User: The target is a DUF1795 domain-containing protein.

Target sequence: MSTNLPAPITFDLPKGWQVAPPDKLGAPDASFVAVHLPPDDGFTANITIDGEYRPDTATLPEIADESVEHMDQAASPVVVTDRCEAGSSDAPGFTQTLAFSISVAGKSRALVQSQAYLSLLDIEDPHKRVVIRFVLTSTESQHPTVLDDFRALLGTVRPGDGGAP

Starting minibinder: MTLEEIIEFLKKKGIKFEIERTDDGRYRFTIYLNDYEFVFEADEEDLIDFMKIMALFLEEGDEEMIYMFLLNIFRFRRRRR

The predicted pose of the binder on its target:
Amino acid sequence: MSTNLPAPITFDLPKGWQVAPPDKLGAPDASFVAVHLPPDDGFTANITIDGEYRPDTATLPEIADESVEHMDQAASPVVVTDRCEAGSSDAPGFTQTLAFSISVAGKSRALVQSQAYLSLLDIEDPHKRVVIRFVLTSTESQHPTVLDDFRALLGTVRPGDGGAP
Amino acid sequence: MTLEEIIEFLKKKGIKFEIERTDDGRYRFTIYLNDYEFVFEADEEDLIDFMKIMALFLEEGDEEMIYMFLLNIFRFRRRRR
């Protein structure tokens, strides 16, 4: 189990967002969690960032499909409201937006999730691939507002200090 | 915050979970929520860090918050059936 992203990146947290303590998770594959307070109708908008070593041949749209299939198992139906290829041939990217409802303890809630996928080569082995996933989750009503913040964060993403040797 | 303190907090919040120490001195933490099992294995330090995040979400939100968070970070096919 990894407590760090497989490849180093840095980014700027937008105004109004704070890192969830501790600054860096020891959780399964999540490397970063930030929250936007106060909650909207009892749901706290959050950004999670995780990374996965993907030496296979799956394309970013196919990897994004895995996320939809995963979410559909728990929050069916999942509706993909937008998809877009992004980035460059050297740093491919892909975005999608999911709309779905979750139900816990008899309460149902409509959520929207904006996801961004970034494909990076391993610095030490150019035949390896790491996929970094950025996920913004919020209520449907709050999403247009916090999406601007998410896009600002994505615009600041850059290689981390550990990019050399 | 100690492991015992976090355990008491989660119990007070009504979160269903199990913690067991494995043969190598690590921990296996299982959360039961909405008919799913979310399994996390770590040494004590990493387990405490994870459980602190759980506690934060329970203070700022409710079970929906936890459920969505767990769904986002667990990329596995293991699920209770």

Expert: Every structure and binding effect here is a model's prediction, with nothing measured experimentally.

User: Does changing the binder's Asp46 to Arg undermine the starting design?

Expert: Yes, it undermines predicted binding. Asp46, in helix 2, has no steady target contact, so no lost interaction explains why the mutant cannot be reliably placed. The starting sequence remains the working design.

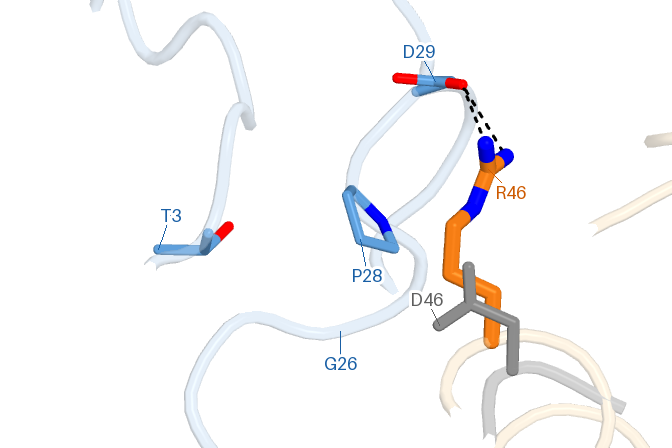
Binder Asp46 to Arg near target Pro28 and Asp29, with the old side chain gray, the new one orange and target residues blue. Only one of the repeated predictions is pictured each time, with dashes for its possible hydrogen bonds; the text counts only contacts that most of the models share.

User: What's the binding outcome of Glu64 to Asp?

Expert: A predicted reduction. Glu64, in helix 3, lies against target Ile102, Val104 and Lys107 and forms a salt bridge with Arg109. The mutant's placement is uncertain, but a charge held closer to the backbone may suit that partly hydrophobic patch poorly.

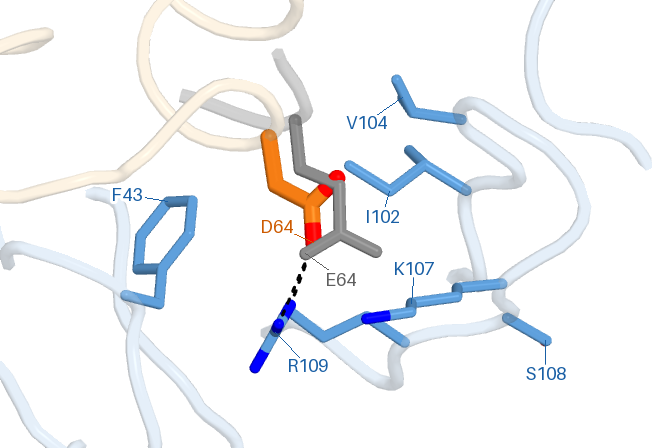
Binder Glu64 to Asp, with target Ile102, Val104 and Arg109.

User: Is Asn72 to Ala harmful or helpful?

Expert: Harmful, the model suggests. Asn72, in helix 3, hydrogen-bonds to target Gln113 and Thr137, and through its backbone to Arg133. Alanine cannot make side-chain hydrogen bonds, which may be why no convincing complex emerges.

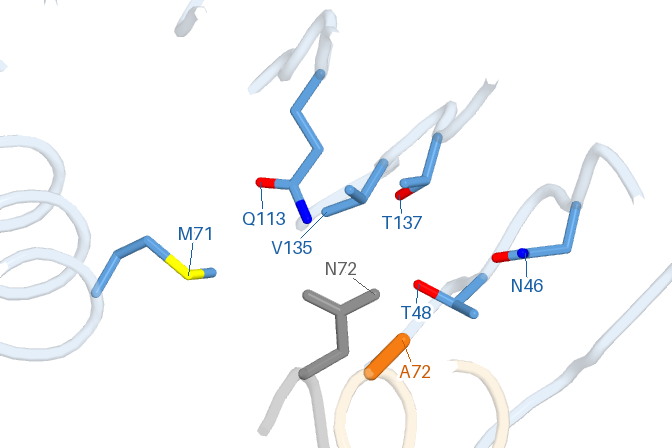
Binder Asn72 to Ala, with target Gln113 and Thr137.

User: Does Met68 to Arg bring stronger binding than the working design's?

Expert: No, predicted binding weakens. Met68, in helix 3, nestles among target Met71, Phe100, Ile102, Leu111 and Thr137. The mutant has no dependable binding geometry, probably because burying a charge in this largely hydrophobic pocket is costly.

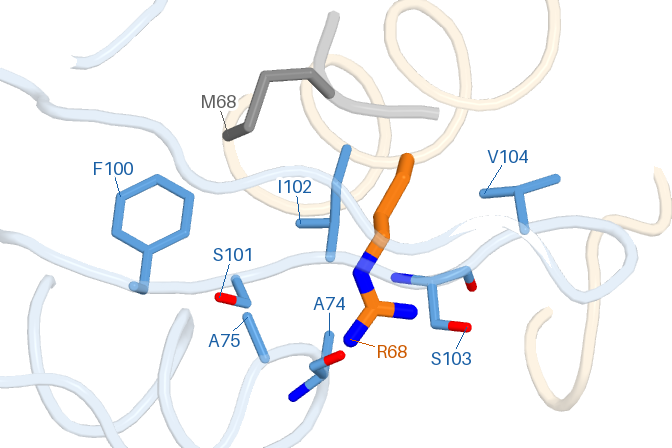
Binder Met68 to Arg, overlaid on the earlier design's pose, near target Phe100 and Ile102.

User: Does Tyr36 to Phe undermine what the working design does well?

Expert: No, it keeps pace in the predictions. This strand 3 ring still meets target Ala74 but loses its hydrogen bond to the Gln73 backbone, while binder Phe50 gains contact with target Leu25. The hydroxyl seems dispensable, but without a gain, Tyr36 stays.

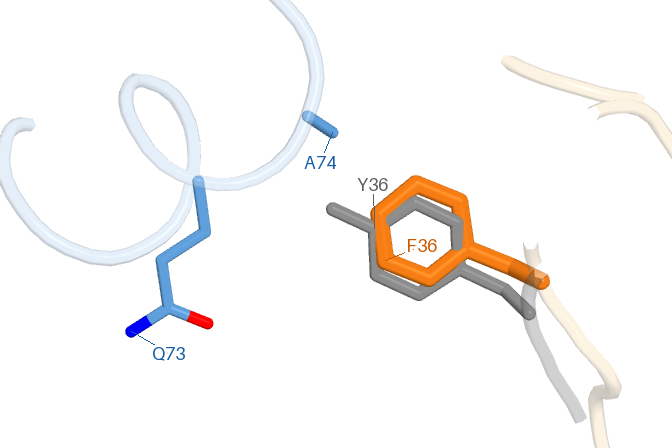
Binder Tyr36 to Phe, with target Gln73 and Ala74.

User: What does Leu33 to Tyr do to binding?

Expert: It is expected to reduce it. Leu33, in strand 2, only grazes target Val104. How the mutant would sit is unclear; the larger ring may crowd the interface or the binder's own fold.

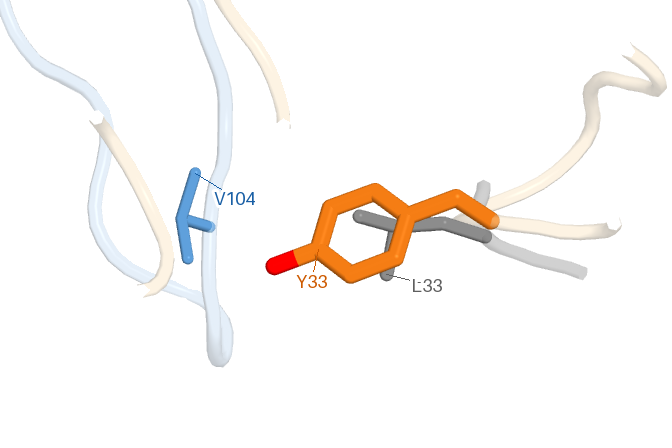
Binder Leu33 to Tyr, with target Val104.

User: Is Asp46 to Trp harmful or helpful?

Expert: Harmful, by prediction, with no reliable bound arrangement. Both arginine and tryptophan fare worse than aspartate, so bulk or the loss of negative charge may matter, though the contacts offer no explanation.

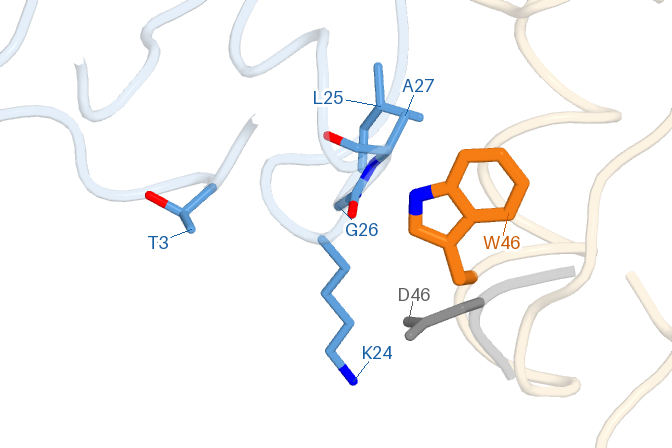
Binder Asp46 to Trp, near target Lys24, Leu25 and Gly26.

User: Does Phe69 to Lys strengthen binding?

Expert: No, modelled binding weakens. Phe69, in helix 3, rests on target Val33 and Thr48, whereas the mutant finds no clear fit. A flexible, charged side chain is probably a poor replacement for the ring covering that surface.

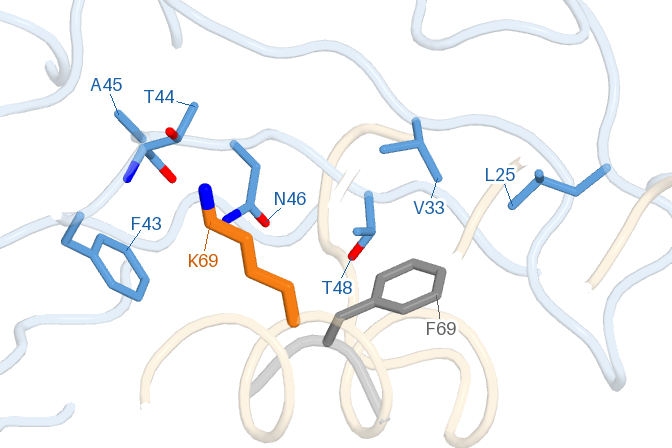
Binder Phe69 to Lys, overlaid on the earlier design's pose, with target Val33 and Thr48.

User: Does Glu60 to Gln set the working design back?

Expert: No, its predicted binding holds level. Glu60, in helix 2, skims target Pro39 and Thr44, while neutral glutamine settles against Leu37 and Pro39. That closer contact brings no clear benefit, so the working design is still the starting sequence.

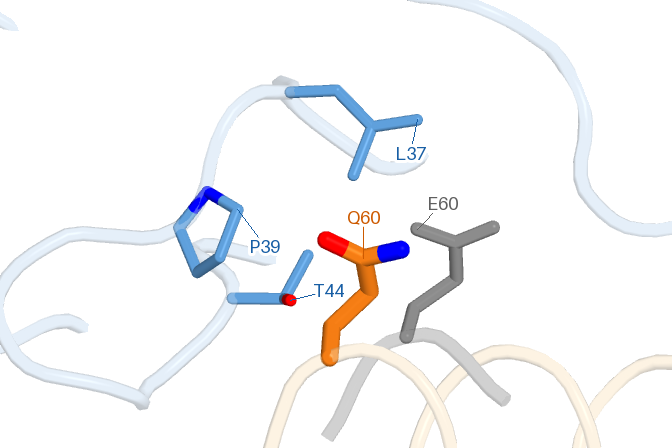
Binder Glu60 to Gln, with target Leu37, Pro39 and Thr44.

User: What's the binding outcome of Phe40 to Lys?

Expert: A predicted improvement. Phe40, in strand 3, has no lasting target contact, and lysine only brushes target Ser31. Elsewhere, binder Asp49 gains a salt bridge to target Lys24, and binder Phe50 meets target Ser31. Binder Met68 loses contact with target Met71, and binder Arg75 its salt bridge to target Glu52. The benefit may therefore be indirect, through adjustments along helix 2. Lys40 joins the working design.

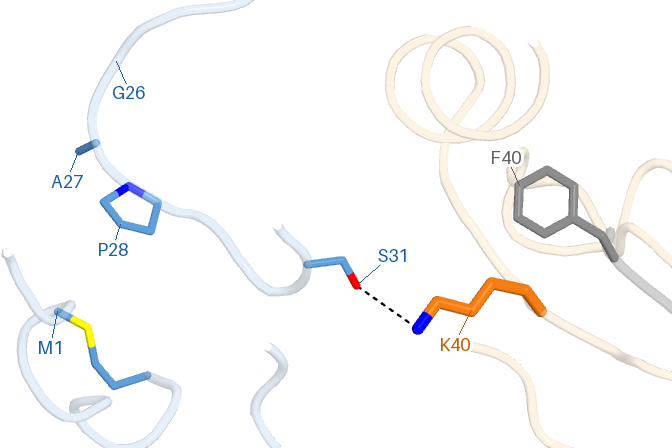
Binder Phe40 to Lys, near target Pro28 and Ser31.

User: Is Tyr36 to His harmful or helpful?

Expert: Neither, the model suggests. Like phenylalanine, histidine keeps the contact with target Ala74 and gives up the hydrogen bond to Gln73. Binder Ile53 also loses touch with target Ala20. Different rings seem to serve here, and Tyr36 stays.

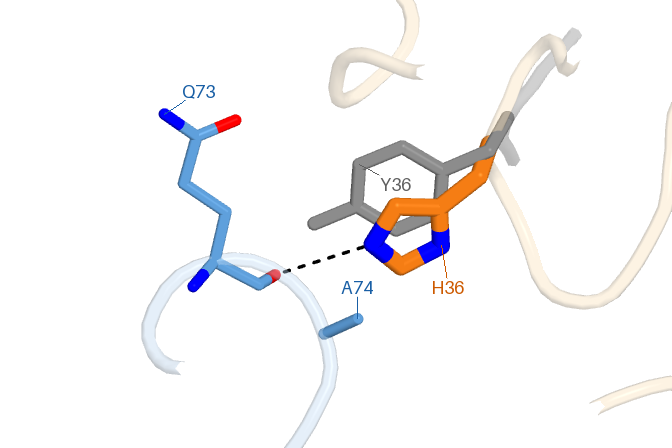
Binder Tyr36 to His, with target Gln73 and Ala74.

User: Does Lys52 to Tyr bring about stronger binding?

Expert: No, computed binding about matches the working design's. Lys52, in helix 2, touches target Pro21 and forms a salt bridge with Asp23. Tyrosine keeps only the proline contact, suggesting the charge pair is not essential. Lys52 is retained.

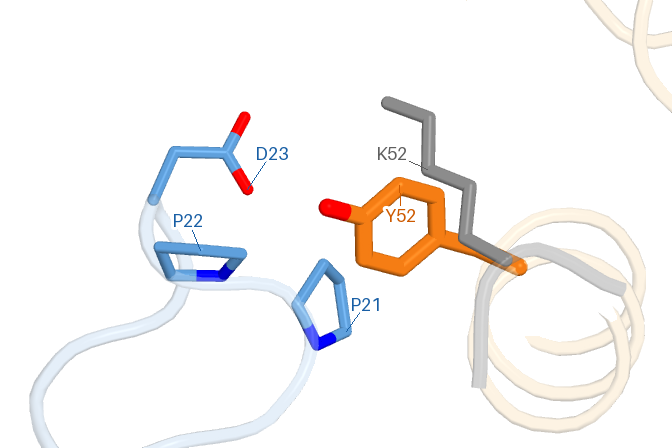
Binder Lys52 to Tyr, with target Pro21 and Asp23.

User: Does Leu56 to Asn undermine the working design?

Expert: No, it is predicted to keep pace. The binder shifts, and this helix 2 position trades target Ala20 for Pro21, while binder Phe57 picks up Ala20. Binder Asn34 loses its hydrogen bond to target Ser103, and binder Asp49 leaves target Lys24 and nears the like-charged Asp29. The contacts don't explain why this costs so little, and the substitution is not kept.

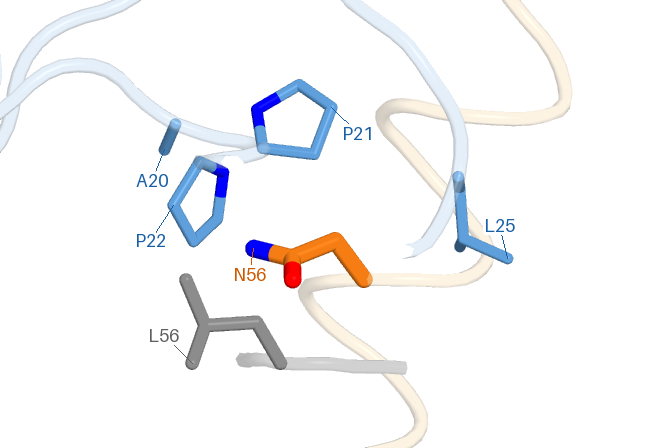
Binder Leu56 to Asn, with target Ala20 and Pro21.

User: How does binding respond to Lys52 to Arg?

Expert: No meaningful shift is predicted. Arginine preserves the positive charge, the contact with target Pro21 and the salt bridge to Asp23, so it appears to do the same job. Lys52 stays.

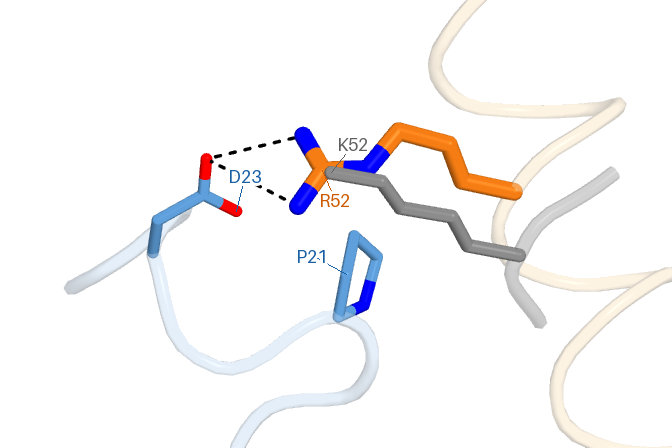
Binder Lys52 to Arg, with target Pro21 and Asp23.

User: Is Met68 to Ile harmful or helpful?

Expert: Helpful, according to the model. Both residues contact target Phe43, Phe100, Ile102, Leu111 and Thr137, and binder Met65 loses its contact with target Thr44. With no new partners to explain the gain, the stiffer, branched side chain may simply fit this hydrophobic pocket better. Ile68 is carried forward with Lys40.

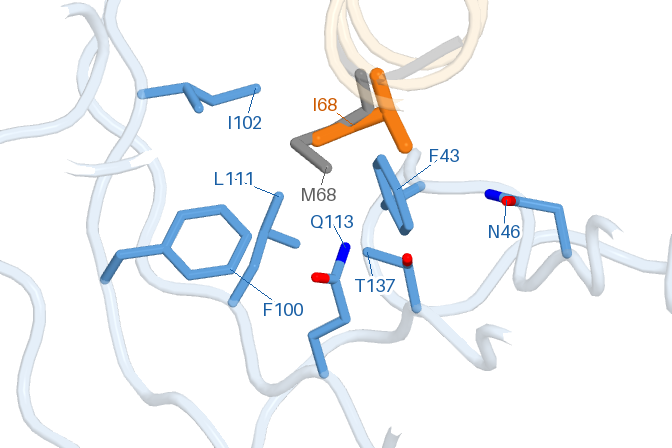
Binder Met68 to Ile, with target Phe43, Phe100, Ile102 and Leu111.

User: Does Glu64 to Gly bring stronger binding than the working design's?

Expert: Yes, much stronger binding is predicted. Glu64 presses against target Phe43, Ile102 and Val104 and pairs with Arg109. Glycine loses that salt bridge and makes only glancing contact with the hydrophobic residues. Meanwhile, binder Glu45 and Ile48 reach target Leu25, binder Asp49 hydrogen-bonds to that leucine's backbone, and binder Ile73 parts from target Asp50. Since aspartate fares worse, removing an acidic side chain from this patch may let the binder seat better. Gly64 is kept.

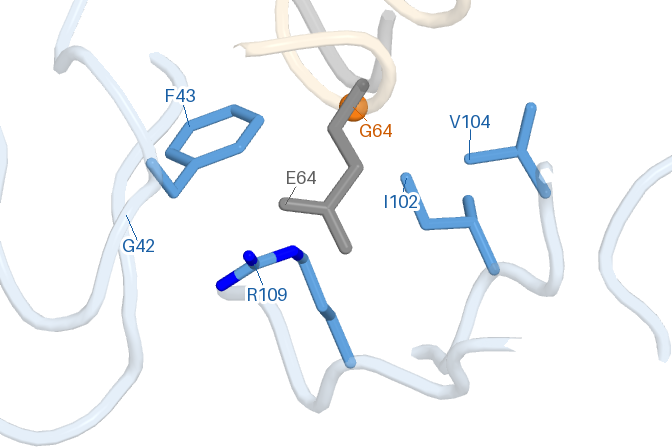
Binder Glu64 to Gly, with target Phe43, Ile102, Val104 and Arg109.

User: Which design is best overall?

Expert: The one combining Phe40 to Lys, Met68 to Ile and Glu64 to Gly. It is predicted to bind far better than the start, with a confidently modelled interface.

Final sequence: MTLEEIIEFLKKKGIKFEIERTDDGRYRFTIYLNDYEFVKEADEEDLIDFMKIMALFLEEGDEGMIYIFLLNIFRFRRRRR

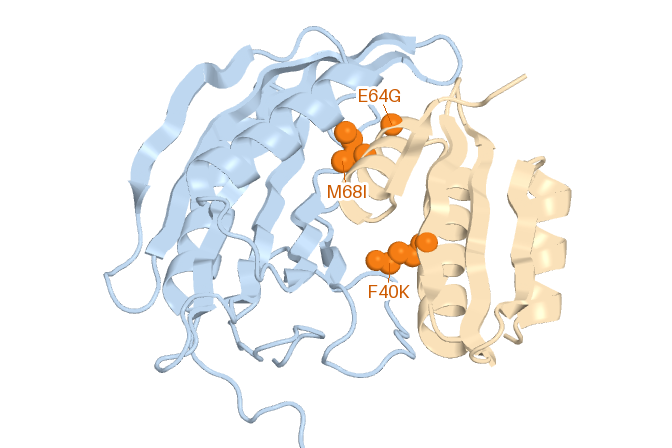
The whole final complex, with the target pale blue, the binder pale orange and the substituted side chains as orange spheres.

User: What does this target want from a binder?

Expert: The predictions favor a hydrophobic face on helix 3, with Ile68 in the target's pocket around Phe100, Ile102 and Leu111, and Phe69 on target Val33. Beside these, they favor a hydrogen-bonding side chain at 72, where asparagine meets target Thr48 in the final complex, and glycine over an acidic residue at 64.

Helix 2 adds support along target Ala20 to Gly26, including binder Asp49's salt bridge and hydrogen bonds. Lysine is preferred to phenylalanine at binder position 40, while 36, 52, 56 and 60 tolerate the substitutions tried. The predictions argue against positive charge at binder positions 68 and 69, alanine at 72, and bulkier residues at 33 and 46.